The surface that this binder covers on the Roadblock/LAMTOR2 domain-containing protein of a Euryarchaeota archaeon has two main parts: a short loop leading out of a strand, and a helical stretch beside it. Together they present a mixture of hydroxyl groups, charges, backbone groups and nonpolar side chains. The binder is a helical miniprotein of 92 residues. All the structures and binding effects described here, however plausible, are computed and have not been measured.

Target sequence: MPVAVEALRKLLTDFNSRTGAKMSAIVSRSGVPVAWVLPDDAQVDNFATMAATLLGALEVMYGTMKMDAPNRITVASDSGILSVHGVSGKMFFVAMAEKQTAAFGKAVADALGKAKGLLGET

Starting binder sequence: SEDDIEMKKAIQTHIKFLMNNAGVPLPDAKKALKAIEKTDDPEKVAALFKEFLKSKELKDLLARSPKIKALHDAAFANYARNNARFKELVGQ

Predicted complex (target, then binder):
Amino acid sequence: MPVAVEALRKLLTDFNSRTGAKMSAIVSRSGVPVAWVLPDDAQVDNFATMAATLLGALEVMYGTMKMDAPNRITVASDSGILSVHGVSGKMFFVAMAEKQTAAFGKAVADALGKAKGLLGET
Amino acid sequence: SEDDIEMKKAIQTHIKFLMNNAGVPLPDAKKALKAIEKTDDPEKVAALFKEFLKSKELKDLLARSPKIKALHDAAFANYARNNARFKELVGQ
Repeated sequence: MPVAVEALRKLLTDFNSRTGAKMSAIVSRSGVPVAWVLPDDAQVDNFATMAATLLGALEVMYGTMKMDAPNRITVASDSGILSVHGVSGKMFFVAMAEKQTAAFGKAVADALGKAKGLLGET
Repeated sequence: SEDDIEMKKAIQTHIKFLMNNAGVPLPDAKKALKAIEKTDDPEKVAALFKEFLKSKELKDLLARSPKIKALHDAAFANYARNNARFKELVGQ
């Protein structure tokens, strides 16, 4: 059964509205964008490829150290936060926002729960 | 198969990524993308991608841009880790 792209897109739109996030996406671990809400859709392939590569590199690093793969990545900079979360063995959630608040963490947890349900997480 | 579909999509996304970051037009990349779009045969998709990977255009891009080369190499390794058909038909 194909993934319900419109439902995922609504989930991402709601997430961005709730958090003030500049962008959010559901991406395959192979870097294929599945659903996204970005200011410039022309950038989706760049973002998806780079985010998937980042996650994959960290999974290799942790495996080399004989540690469990990270389930969450947070990158903080002066311009904001990048957050990456596994959704399933094949998909991840990624978002960029100007700041991390207590509401941001709860919004991510809610989005992950909805995304897992829509993607048929088993 | 699902892995075949995912492999084709990953290859298309990767070529678009290269085109978006090259700073100049990549006509061989665009030609490869158009050819790949026309087929769902995973062996033909992989063969078209491998032909592109050997192109002078890509080799020149990677030689002049260490950042793009690093991203290209890391992404390539990631596709092989996450898609068995990519690993089998395209390689490491």

The starting design meets the target with its first and fifth helices. On helix 1, binder E2 forms a salt bridge with target K90, while E6 and K9 lie against the target's loop near V32. Further along, binder T13 and K16 rest on target D45, F17 covers target N46, T49 and M50, and N21 hydrogen-bonds to N46. On helix 5, binder N78, Y79 and Q82's starting counterpart are introduced in turn below; this helix lies against target R29 and S30, and its R81 reaches target V60. Each candidate is made from, and compared with, the current lead, meaning the best design so far.

The first substitution, A75K, leaves the design a far weaker binder in the prediction. Binder A75, on helix 5, only grazes target T49 and T53, and with lysine in its place no reliable arrangement of the complex emerges. There are therefore no new contacts to interpret, but a long, charged side chain may simply not fit where a methyl group faces the target's helix.

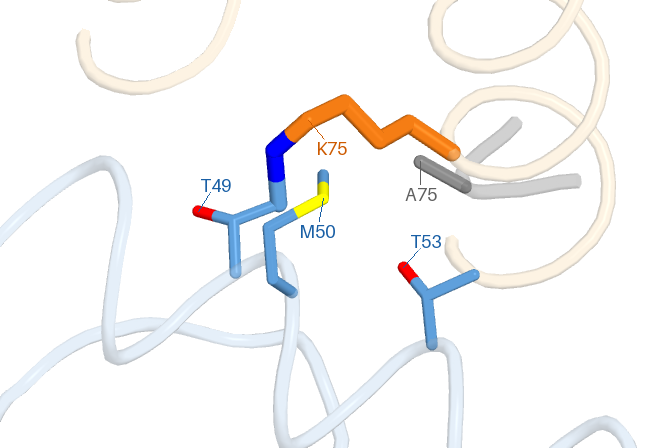
The A75K site with target T49, M50 and T53, showing the old side chain in gray, the new one in orange and the target's residues in blue. Each close-up shows one of several predicted models, with close polar atoms joined by dashes; only those that persist from model to model count as bonds in the text.

Upon N82Q, the complex is predicted to form more readily. The asparagine on binder helix 5 rests against target R29 alone, whereas glutamine reaches both R29 and S30. The extra methylene group probably lets the same amide chemistry extend further across the loop. This candidate becomes the current lead.

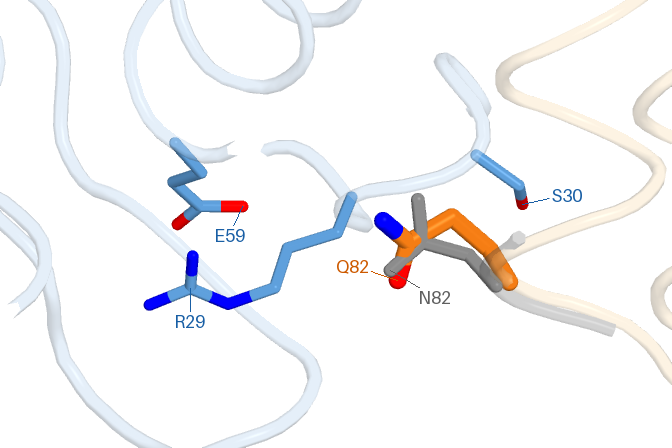
N82Q on the binder, beside target R29, S30 and E59.

If we introduce N21T, predicted binding holds about steady. Binder N21 on helix 1 forms a hydrogen bond with target N46, which the shorter threonine scarcely reaches. The bond apparently contributes little overall, as can happen when water offers both partners a comparable alternative. The lead keeps its asparagine.

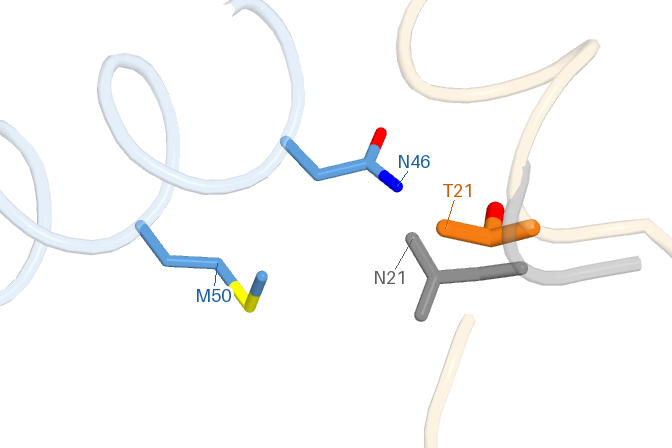
N21T on the binder, with target N46 and M50.

Under A47K, the computed affinity hardly moves. Position 47 lies on binder helix 3, where neither alanine nor lysine makes a lasting contact with the target. The added charge seems too remote from the interface to matter, and it is not carried forward.

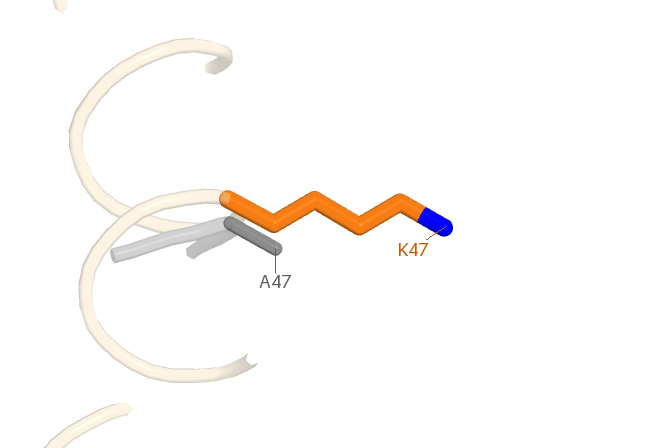
A47K on the binder, with no target residue near enough to be drawn.

T13L makes for a weaker binder, according to the prediction. Threonine on binder helix 1 lies against target D45, and leucine keeps that contact while also reaching V32. Touching more of the target is thus no guarantee of a gain. One possible reason is that leucine puts nonpolar bulk next to a carboxylate, which is better served by water or a hydroxyl group. T13 stays.

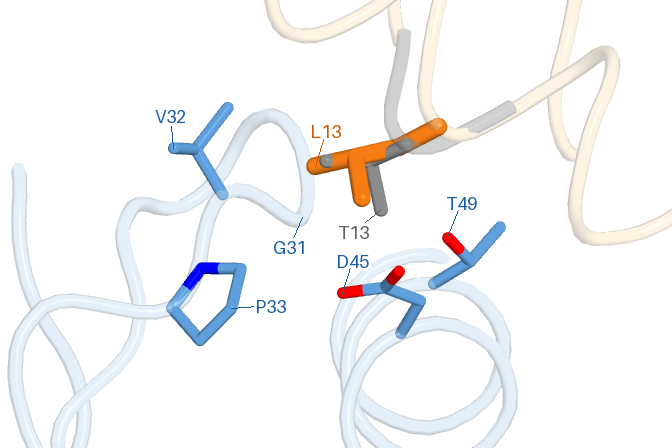
T13L on the binder, among target G31, V32, P33, D45 and T49.

Upon K16H, the modelled complex forms about as readily as before. Lysine on binder helix 1 leans on target D45, and histidine does the same while adding a hydrogen bond to it. Histidine is mostly uncharged at neutral pH, so the new bond may only make up for the loss of a positive charge near the aspartate. The lead is unchanged.

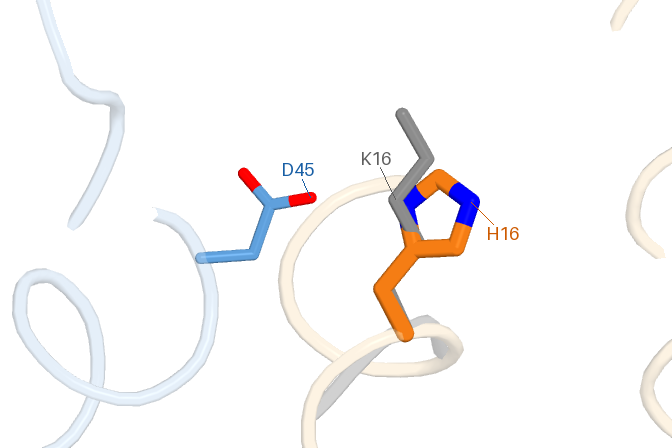
K16H on the binder, opposite target D45.

If we introduce A75E, we can expect looser binding. Glutamate presses on target T49 and T53, which alanine merely brushes, but binder F17 loses its own contact with T49. The larger side chain seems to gain its place at the expense of helix 1, and it may also pay for partly burying a charge. The candidate is set aside.

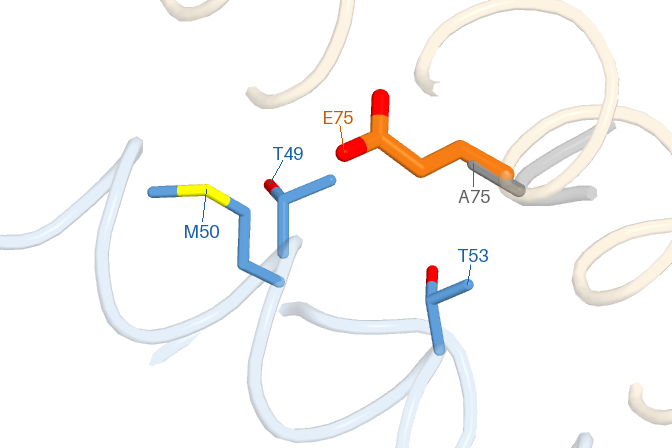
A75E on the binder, facing target T49, M50 and T53.

Under N78D, the predicted affinity drops steeply. Binder N78 on helix 5 hydrogen-bonds to the backbone of target R29, whereas the aspartate variant cannot be placed on the target with any certainty. The two side chains are nearly identical in shape, but aspartate is negatively charged and lacks the amide's hydrogen-bond donor. Either difference could be responsible, and the lead retains N78.

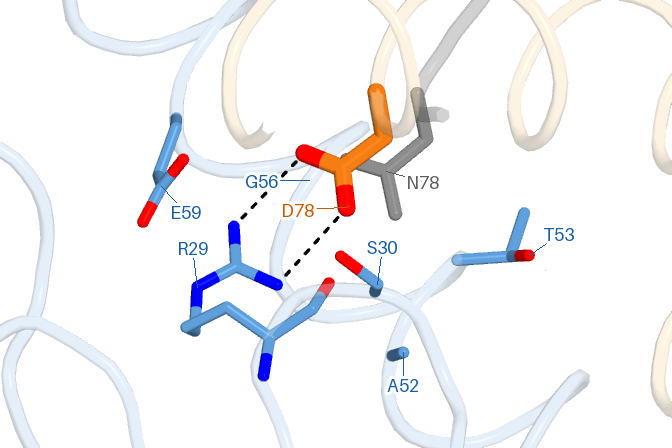
N78D on the binder, with target R29, S30, A52, T53, G56 and E59.

E6M leaves a binder that is computed to be weaker. In the current lead, E6 on helix 1 forms hydrogen bonds with target S28 and S30 and lies against V32. Methionine preserves only the contact with V32, and a new contact elsewhere, between binder N20 and target N46, does not make good the loss. The serines appear to want a good hydrogen-bond acceptor, so glutamate remains.

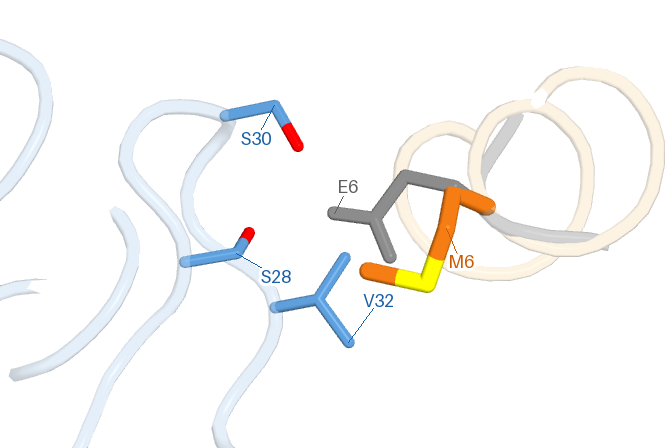
E6M on the binder, next to target S28, S30 and V32.

Upon K16R, the complex forms more readily in the prediction. Arginine rests on target D45 as lysine does, and it also forms a salt bridge with it. Its guanidinium group combines a positive charge with hydrogen-bond donors well arranged for a carboxylate, which may explain why it helps where histidine's hydrogen bond does not. The current lead now carries K16R+N82Q.

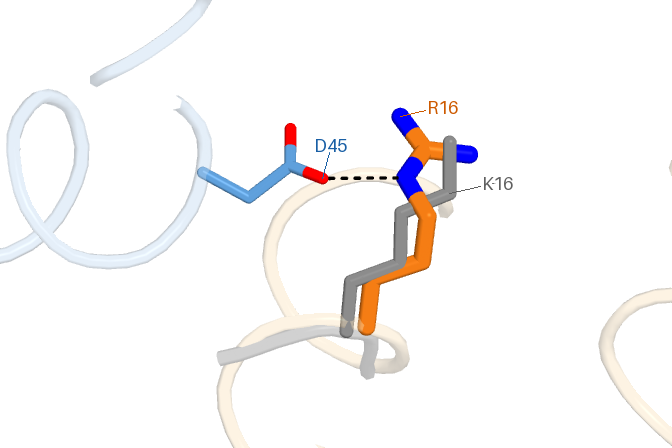
K16R on the binder, alongside target D45.

If we introduce Q12M, modelled binding stays much the same. Although position 12 belongs to binder helix 1, neither glutamine nor methionine there touches the target consistently. A hydrogen bond appears further along the helix, between binder N20 and the backbone of target A42, but brings no evident net benefit. The substitution is not kept.

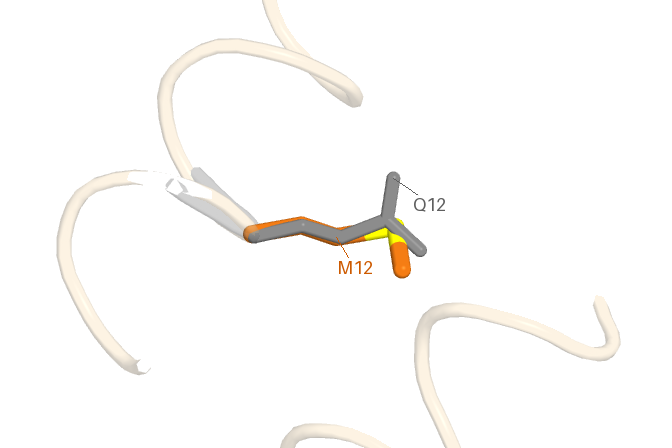
Q12M on the binder, with no target residue within drawing range.

Under Q82A, the expected affinity moves downward. Alanine on binder helix 5 still touches target R29 and S30, the same partners that glutamine has, so the contacts alone do not explain the decline. Since glutamine outperforms both asparagine and alanine, its length may allow a fuller fit against the loop. Q82 stays in the lead.

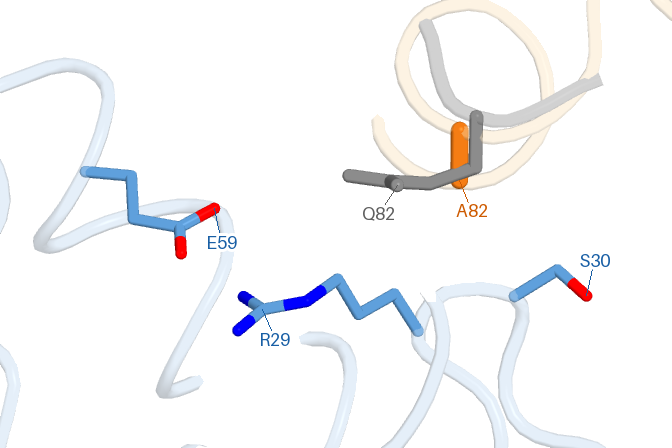
Q82A on the binder, near target R29, S30 and E59.

A10Y leaves the design a much weaker predicted binder. Binder A10, on helix 1, makes only glancing contact with target S30 and V32, and the tyrosine variant yields no trustworthy bound structure. A likely reading is that helix 1 passes too close to the loop here to admit an aromatic ring. Alanine is retained.

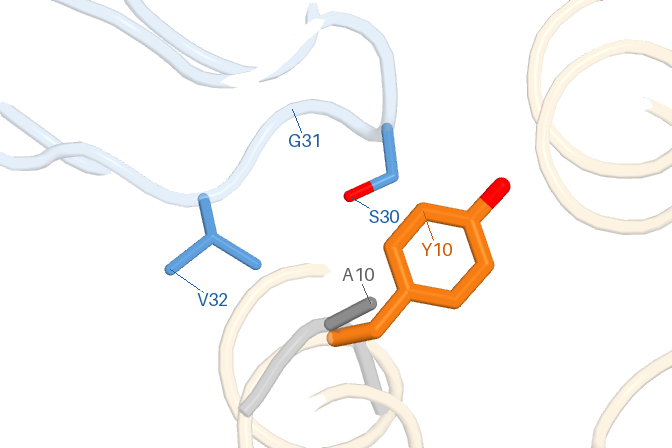
A10Y on the binder, with target S30, G31 and V32.

Upon Y79R, the complex is predicted to form far more readily. Tyrosine on binder helix 5 simply lies against target S30. Arginine hydrogen-bonds to the backbone of S30 and also to T49, against which it rests, thereby linking the target's loop to its helical stretch. Next to it, binder N78 gains a hydrogen bond to the backbone of target A52 and a contact with T53. A long, flexible donor seems to suit the polar groups here and to help seat the neighboring part of helix 5. The current lead becomes K16R+Y79R+N82Q.

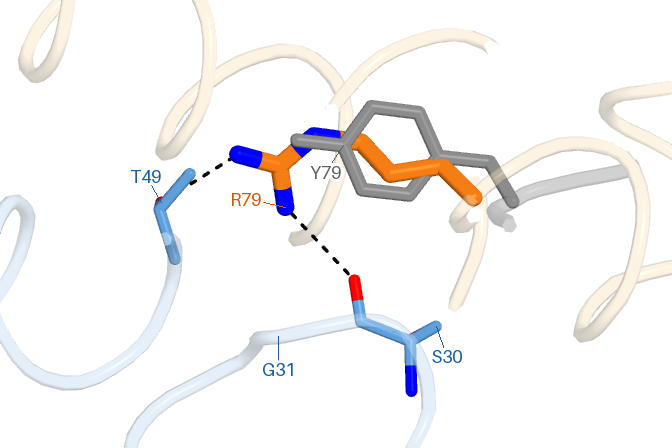
Y79R on the binder, beside target S30, G31 and T49.

If we introduce K9R, the prediction is for essentially steady binding. On binder helix 1, lysine and arginine both lie against target V32, presumably through their hydrocarbon stems. Valine offers a guanidinium group nothing to pair with, in contrast to the aspartate opposite binder position 16. The lead keeps K9.

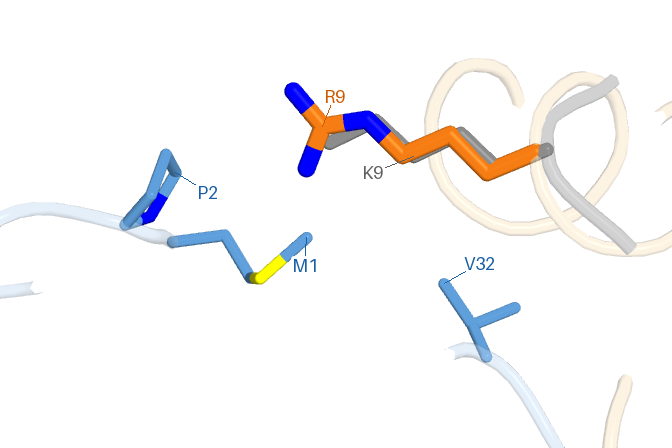
K9R on the binder, with target M1, P2 and V32.

Under R79A, the computed affinity falls. Alanine gives up the hydrogen bonds to target T49 and the S30 backbone, along with the packing against T49, and keeps only a faint contact with S30. This supports the inference that arginine contributes through its own interactions, beyond any relief from removing the tyrosine ring. R79 is kept.

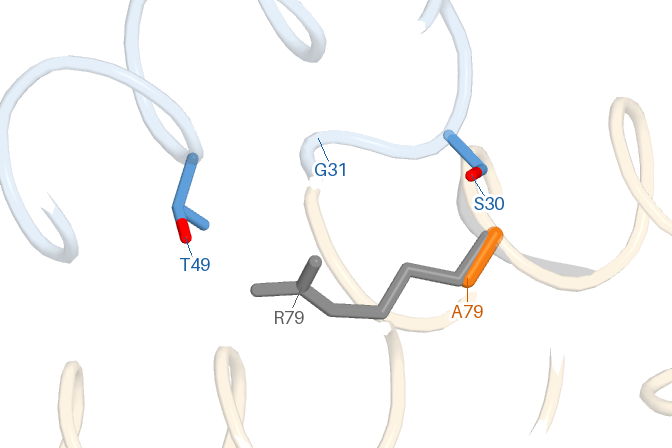
R79A on the binder, facing target S30, G31 and T49.

A75M leaves a binder that is predicted to be far weaker. Methionine settles against target T49, where alanine lightly touches both T49 and T53, and binder N78 loses its contact with T53. Positive, negative and nonpolar replacements at position 75 all do harm, each in a different lead, which points to size as the shared problem. The lead keeps A75.

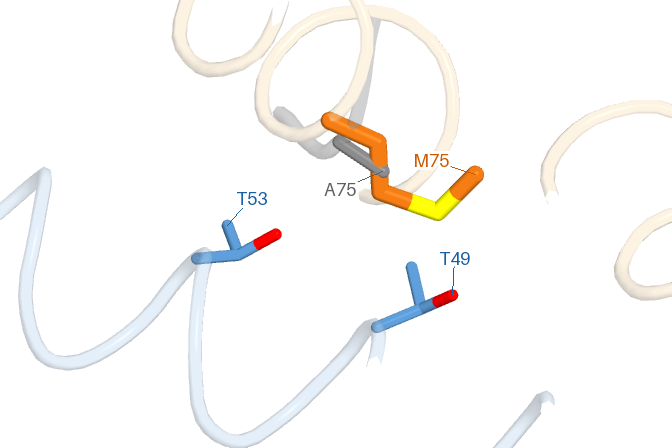
A75M on the binder, opposite target T49 and T53.

The best design overall is K16R+Y79R+N82Q. It is predicted to bind far better than the starting design, and its interface is modelled with confidence.

Final binder sequence: SEDDIEMKKAIQTHIRFLMNNAGVPLPDAKKALKAIEKTDDPEKVAALFKEFLKSKELKDLLARSPKIKALHDAAFANRARQNARFKELVGQ

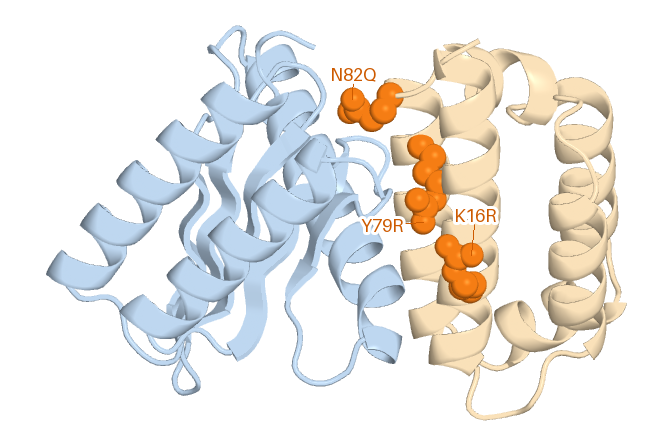
The whole final complex, with the target in pale blue, the binder in pale orange and the side chains changed by K16R+Y79R+N82Q as orange spheres.

Against this target, the predictions favor a binder whose two contacting helices supply polar side chains of suitable reach. Helix 1 is best served by an acceptor, E6, for target S28 and S30, and by R16 for a salt bridge with target D45. Binder T13, small and polar, is preferred to leucine beside that aspartate, while either lysine or arginine at position 9 can cover target V32. Binder F17 spans target N46, T49 and M50, and N20 bonds to the backbone of target A42, although neither is tested by substitution.

On helix 5, the predictions favor a neutral amide at position 78 for the backbone of target R29 and A52, arginine at 79 to join target S30 and T49, and glutamine at 82 to lie across target R29 and S30. Binder R81, also untested, rests on target V60. What they disfavor is bulk at binder A10 and A75, a negative charge at 78, nonpolar replacements at 6 and 13, and trimming 79 or 82 to alanine. The favored binder stays small where its helices appear to pass closest to the target, and uses long polar side chains where a partner lies within reach.